# Side-chain replacements in an antibody Fv against a cyanobacterial protein

The target is a putative restriction endonuclease domain-containing protein from Cyanophyceae.

Target sequence: MSPSDSLEDSQTKMREYIDNQVKLGWLINRKTRQVEIYRQEKPTQVLDSPTQLFGEDILPGFILNLQLVW

Starting Fv, with VH and VL each numbered sequentially: VH: QVQLVQSGAEVKKPGASVKVSCKASGYTSTDDVSSWVRQAPGQGIEWMGWIFSLNGQTNYAQKVQGRVTMTTDRSTSTAYMDLRSLRSDDTAVYYCARLPILLGDNSVGLNIKDVWGQGTTVTVSS VL: DVVMTQSPLSLPVTLGQPASISCRSSQSLLEDEDITALNWFQQRPGQSPRRLIYKASRRDSGVPDRFSGSGSGTDFTLKISRVEAEDVGFYYCMQGIQLPLTFGGGTKVEIK

All structures and binding outcomes here are computational predictions, not measurements.

## VH Leu110→Asn

Computed binding goes down. In CDR-H3, Leu110 forms backbone hydrogen bonds with target Lys23 and Leu24 while resting against Leu24 and Ile58. The variant cannot be placed reliably, but polar asparagine is probably a poor match for that hydrophobic surface.

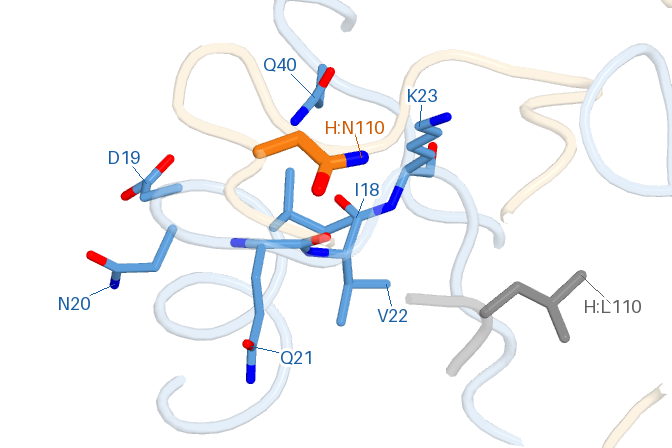
VH Leu110→Asn on the parent's pose near target Val22 and Lys23, with the old side chain gray, the new orange and the target blue. In every panel, a dashed line is a polar contact in that particular model; the description keeps to bonds found in a majority of the models.

## VH Val108→Ser + VL Glu31→Tyr

This pair lowers computed binding. Val108 pairs its backbone with target Trp26 and leans on that residue, while Glu31 lies against the similarly charged target Asp57. No dependable pose emerges. Losing a nonpolar partner for tryptophan may outweigh any relief of repulsion, though either replacement could be responsible.

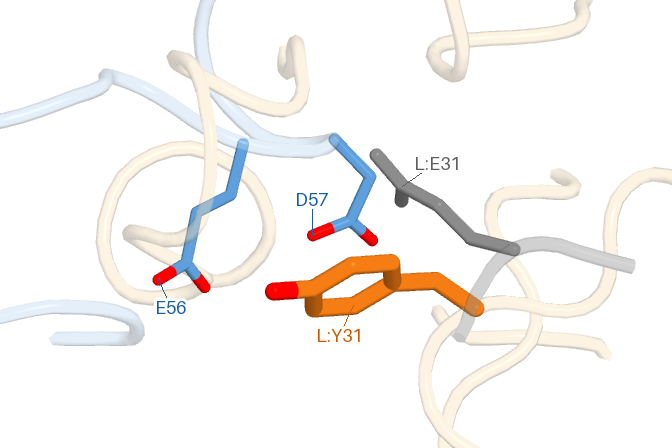
VL Glu31→Tyr on the parent's pose, beside target Glu56 and Asp57.

## VH Gly109→Leu + VH Ile112→Leu

Computed binding is essentially unchanged, so the starting design remains the parent sequence. Leu109 reaches target Met14, Tyr17 and Val22, whereas glycine only grazes the surface. Leu112 keeps target Val22 but loses isoleucine's contacts with Gln21 and Lys23, including a backbone hydrogen bond. VL Asp60 gains a salt bridge to target Lys23. Gains and losses may cancel.

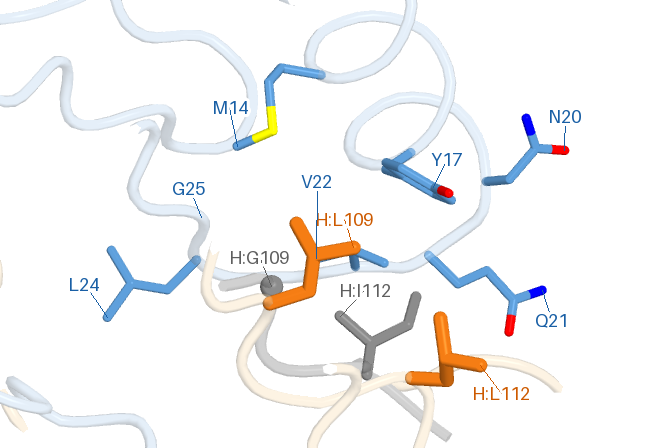
VH Gly109→Leu + VH Ile112→Leu, with target Met14, Tyr17, Gln21 and Val22.

## VH Ser107→Phe + VL Leu101→Glu

Computed binding goes up, and this variant becomes the parent sequence. Both positions keep their target neighbours: Met14 and Leu27 for VH 107, Pro60 for VL 101. A phenyl ring plausibly covers the hydrophobic pair better than serine can. Elsewhere, two close pairings of like charges disappear, as does the hydrogen bond from VH Ile112 to target Gln21, so the gain has no single clear source.

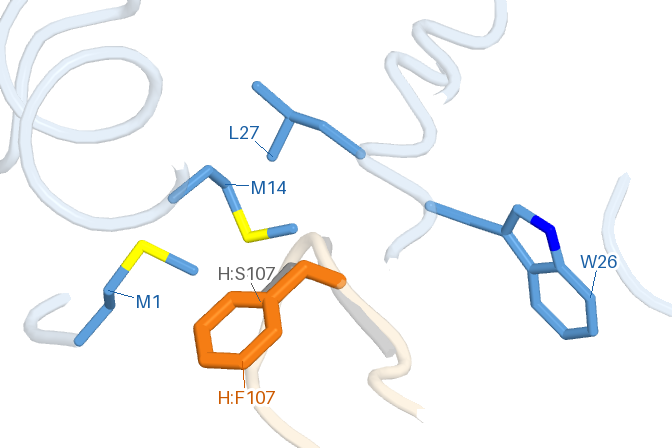
VH Ser107→Phe beside target Met14, Trp26 and Leu27.

## VH Asn106→Val + VH Val108→Trp + VH Ile112→Asp

Computed binding falls sharply. In the parent sequence, Asn106 and Val108 pair with the target strand at Ile28 and Trp26, and Ile112 contacts target Lys23 and Ile58. The variant's placement is uncertain. Tryptophan may crowd the strand pairing, and aspartate would put a charge beside a nonpolar surface.

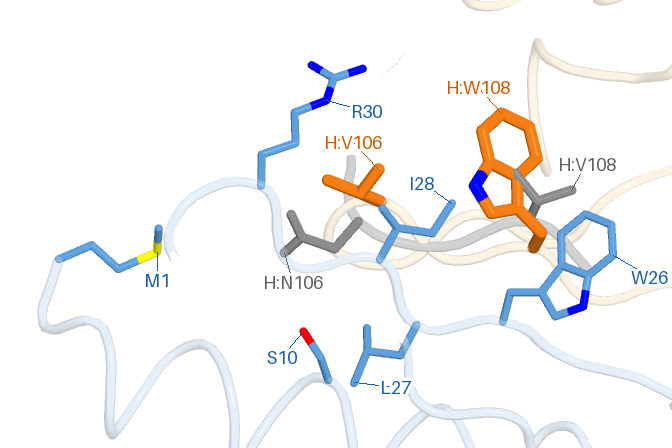
VH Asn106→Val + VH Val108→Trp, near target Trp26, Leu27 and Ile28.

## VH Asp105→Leu + VH Val108→Ala

The result is a large drop in computed binding. Asp105 only brushes the target's N-terminus, whereas Val108 sits against target Trp26. Trimming valine to alanine is therefore the likelier cause, though there is neither a trustworthy pose nor a single replacement to confirm it.

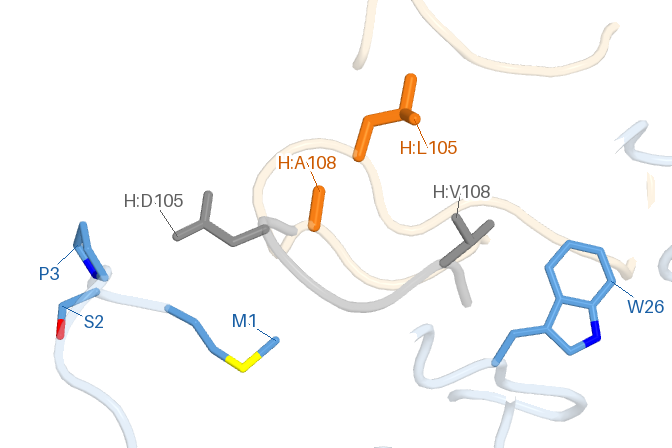
VH Asp105→Leu + VH Val108→Ala on the parent's pose, with target Met1, Ser2, Pro3 and Trp26.

## VH Lys113→Leu

Computed binding goes down steeply. Lys113 has no consistent target contact in the parent sequence and the variant has no reliable pose, so contacts do not explain this. The lysine might help shape CDR-H3 or complement the target's acidic residues.

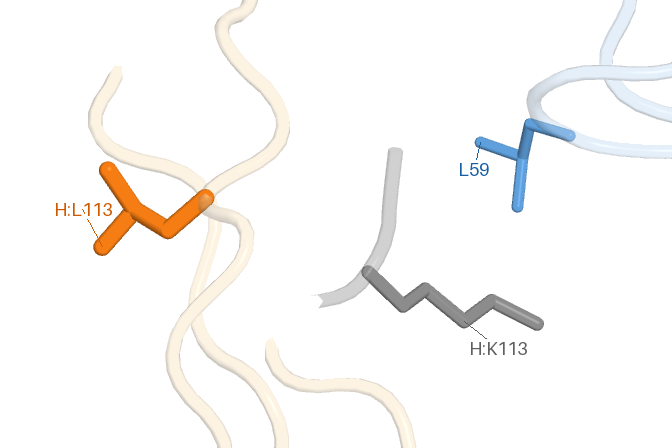
VH Lys113→Leu on the parent's pose, near target Leu59.

## VL Gly96→Ser

Computed binding rises, and Ser96 is carried forward. Glycine in CDR-L3 hardly meets the target; serine hydrogen-bonds to the backbone of target Asp57 and rests on Pro60. VH Val33 and Trp50 also gain contacts with target Phe62 and Gly61, respectively. A small polar side chain appears to help seat this whole target loop.

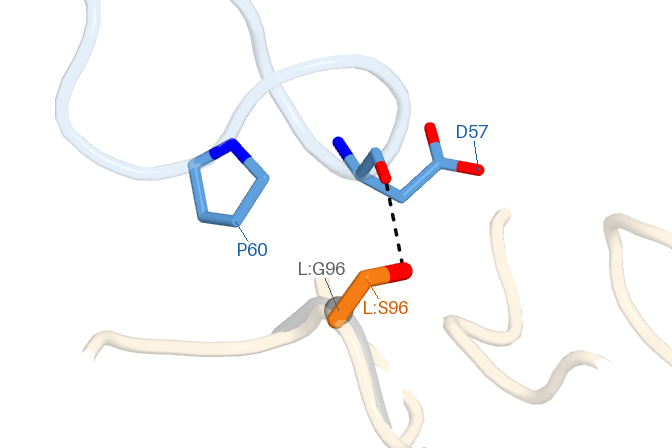
VL Gly96→Ser with target Asp57 and Pro60.

## VH Trp50→Tyr + VL Asp34→Gln + VL Ser96→Lys

Together these reduce computed binding. In CDR-H2, Trp50 covers target Leu59, Gly61 and Phe62; tyrosine covers only Leu59, though it adds a hydrogen bond to the Phe62 backbone. Gln34 gives up the salt bridge to target Lys42, and Lys96 bonds to the target backbone at Ile58 instead of Asp57. The new bonds apparently cannot offset the lost packing and charge pairing.

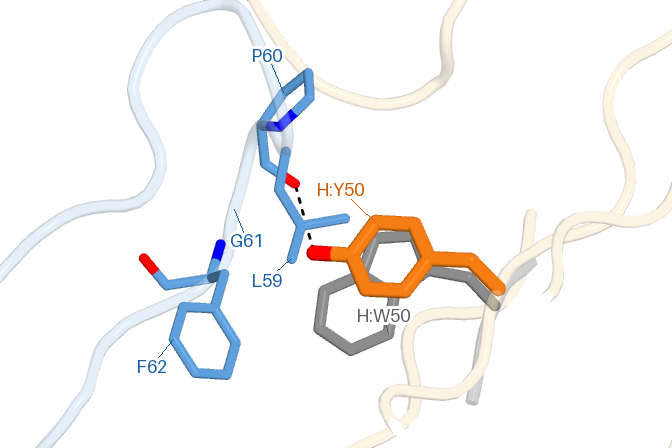
VH Trp50→Tyr against target Leu59 through Phe62.

## VH Trp50→Phe + VL Gln98→Met + VL Glu101→Gln

Computed binding drops far below that of the parent sequence. Phenylalanine is smaller than tryptophan and lacks a ring donor for the hydrogen bond to the target Pro60 backbone. Both VL positions also border Pro60, Gln98 only lightly. Without a credible pose, a weaker hold on this loop remains an inference.

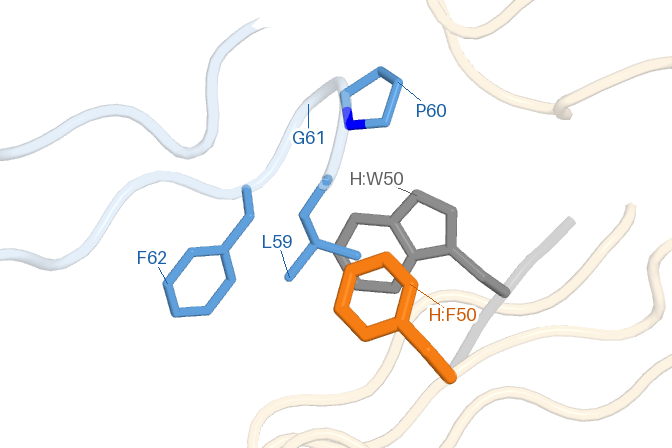
VH Trp50→Phe with target Leu59, Pro60, Gly61 and Phe62.

## VH Asn111→Lys + VL Tyr54→Phe

Here computed binding goes down. Lys111, like asparagine, only skims the target, but it brings a positive charge near target Lys23. Framework residue Phe54 still lies against Lys23 but lacks the hydroxyl that bonds to target Gln40. Either effect could contribute.

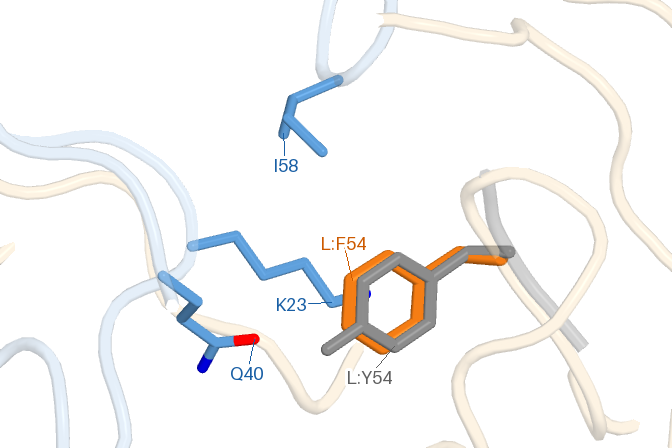
VL Tyr54→Phe near target Lys23, Gln40 and Ile58.

## VL Ser96→Gly + VL Glu101→Gly

Computed binding declines greatly. The replacements remove serine's hydrogen bond to target Asp57 and two side chains touching target Pro60, and the complex is no longer predicted with confidence. Two glycines may also make CDR-L3 too flexible.

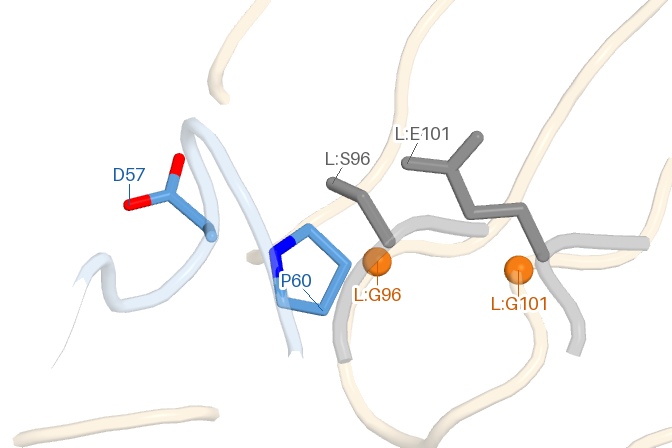
VL Ser96→Gly + VL Glu101→Gly on the parent's pose, with target Asp57 and Pro60.

## VH Phe107→Ser + VL Glu101→Leu

Restoring these starting residues lowers computed binding. Phe107 lies against target Met14 and Tyr17 in the parent sequence, while serine makes only glancing contact. Leu101 scarcely reaches target Pro60, and VH Trp50 loses its hydrogen bond there. This supports the earlier pair without separating its members.

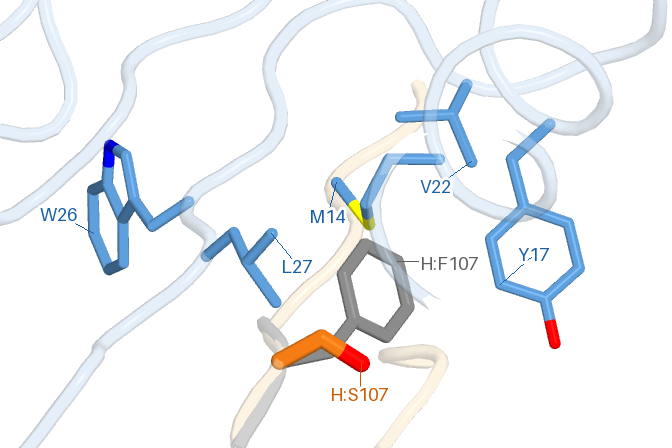
VH Phe107→Ser near target Met14, Tyr17 and Leu27.

## VH Leu99→Ala + VH Asn111→Asp + VL Leu99→Ile

Computed binding goes up, and all three enter the parent sequence. Asp111 turns a marginal contact into a salt bridge with target Lys23. VH Ala99 loses contact with target Leu59, and VL Ile99 keeps target Pro60 but loses Gly61. The salt bridge is the most plausible benefit, consistent with the decline in the Lys111 variant, although neither charge is tested alone.

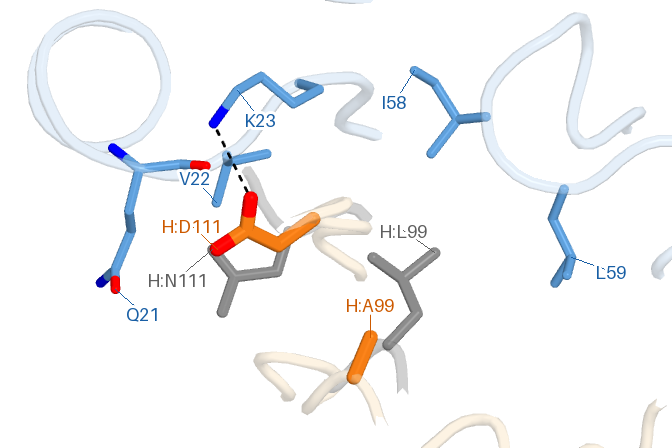
VH Leu99→Ala + VH Asn111→Asp, with target Lys23, Ile58 and Leu59.

## VH Leu110→Phe + VH Asp111→Tyr

This variant shows a steep fall in computed binding. Phe110 keeps the backbone hydrogen bonds and touches target Leu24 and Ile58 as well as Trp26. Tyr111 settles on target Gln21 and Val22, forfeiting the salt bridge. That loss, or strain from adjacent bulky rings, may outweigh the added packing.

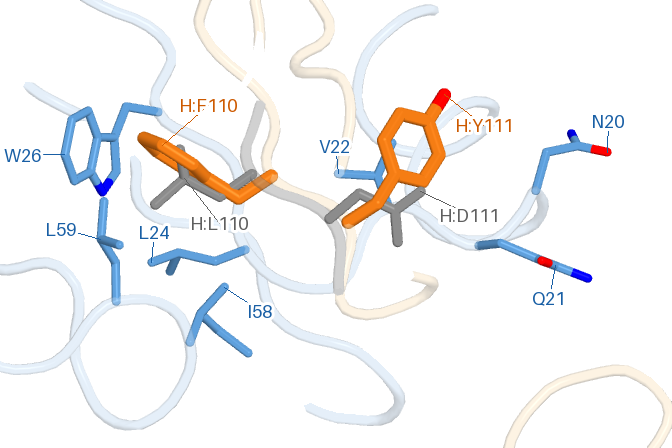
VH Leu110→Phe + VH Asp111→Tyr, with target Gln21, Val22, Leu24, Trp26 and Ile58.

## VH Val108→Ile + VL Glu33→Tyr

Computed binding increases, and both replacements are kept. Isoleucine, β-branched like valine, preserves the backbone pairing and packing with target Trp26. In CDR-L1, Tyr33 retains a backbone hydrogen bond to target Lys42, adds packing against Arg39 and Gln45, and hydrogen-bonds to Gln45. The new contacts point toward tyrosine, but isoleucine may contribute too.

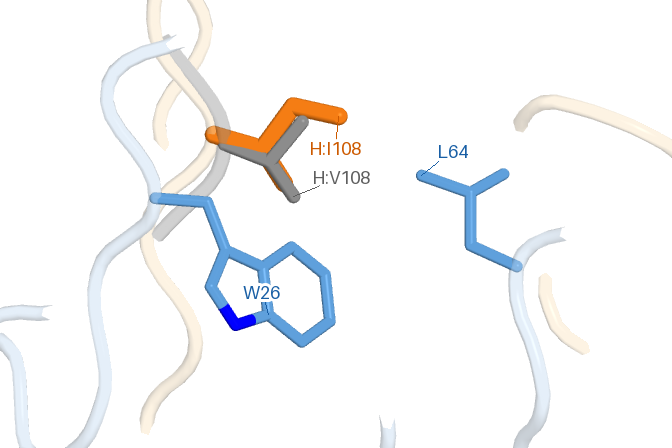
VH Val108→Ile beside target Trp26 and Leu64.

## What the predictions favor

That last variant is the best overall, with a confidently modelled interface and computed binding far above the start. It carries VH Leu99→Ala + Ser107→Phe + Val108→Ile + Asn111→Asp and VL Glu33→Tyr + Gly96→Ser + Leu99→Ile + Leu101→Glu.

Final sequence: VH: QVQLVQSGAEVKKPGASVKVSCKASGYTSTDDVSSWVRQAPGQGIEWMGWIFSLNGQTNYAQKVQGRVTMTTDRSTSTAYMDLRSLRSDDTAVYYCARAPILLGDNFIGLDIKDVWGQGTTVTVSS VL: DVVMTQSPLSLPVTLGQPASISCRSSQSLLEDYDITALNWFQQRPGQSPRRLIYKASRRDSGVPDRFSGSGSGTDFTLKISRVEAEDVGFYYCMQSIQIPETFGGGTKVEIK

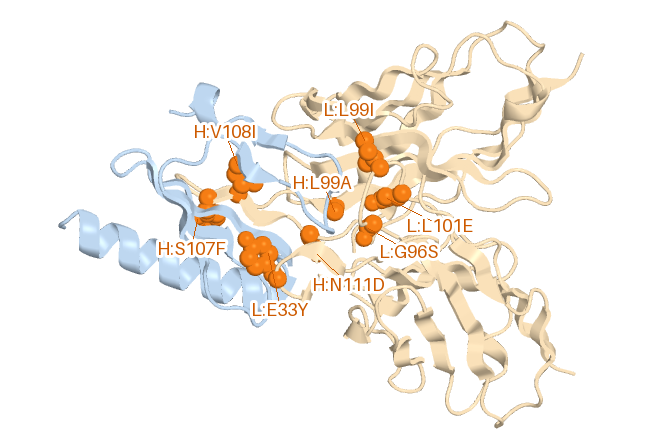
The final complex, with the target pale blue, the binder pale orange and side chains that differ from the start as orange spheres.

The predictions favor a CDR-H3 whose backbone pairs with the target strand from Lys23 to Ile28 through VH 106, 108 and 110. Its preferred side chains are an aromatic ring at VH 107, valine or isoleucine at 108, leucine at 110, an acid at 111 facing target Lys23, and lysine at 113, which bonds to the target Ile58 backbone in the final model.

Around the target loop from Asp57 to Phe62, they favor tryptophan at VH 50, a small hydrogen-bonding residue at VL 96 and glutamate at VL 101. Tyrosines at VL 33 and 54 supply hydrogen bonds to target Gln45 and Gln40.

They disfavor small or very bulky residues at VH 108, asparagine at VH 110, lysine or tyrosine at VH 111, smaller rings at VH 50, and glycines at VL 96 and 101. Only VH 110, VH 113 and VL 96 are tested singly, so the other preferences are inferred from combined replacements.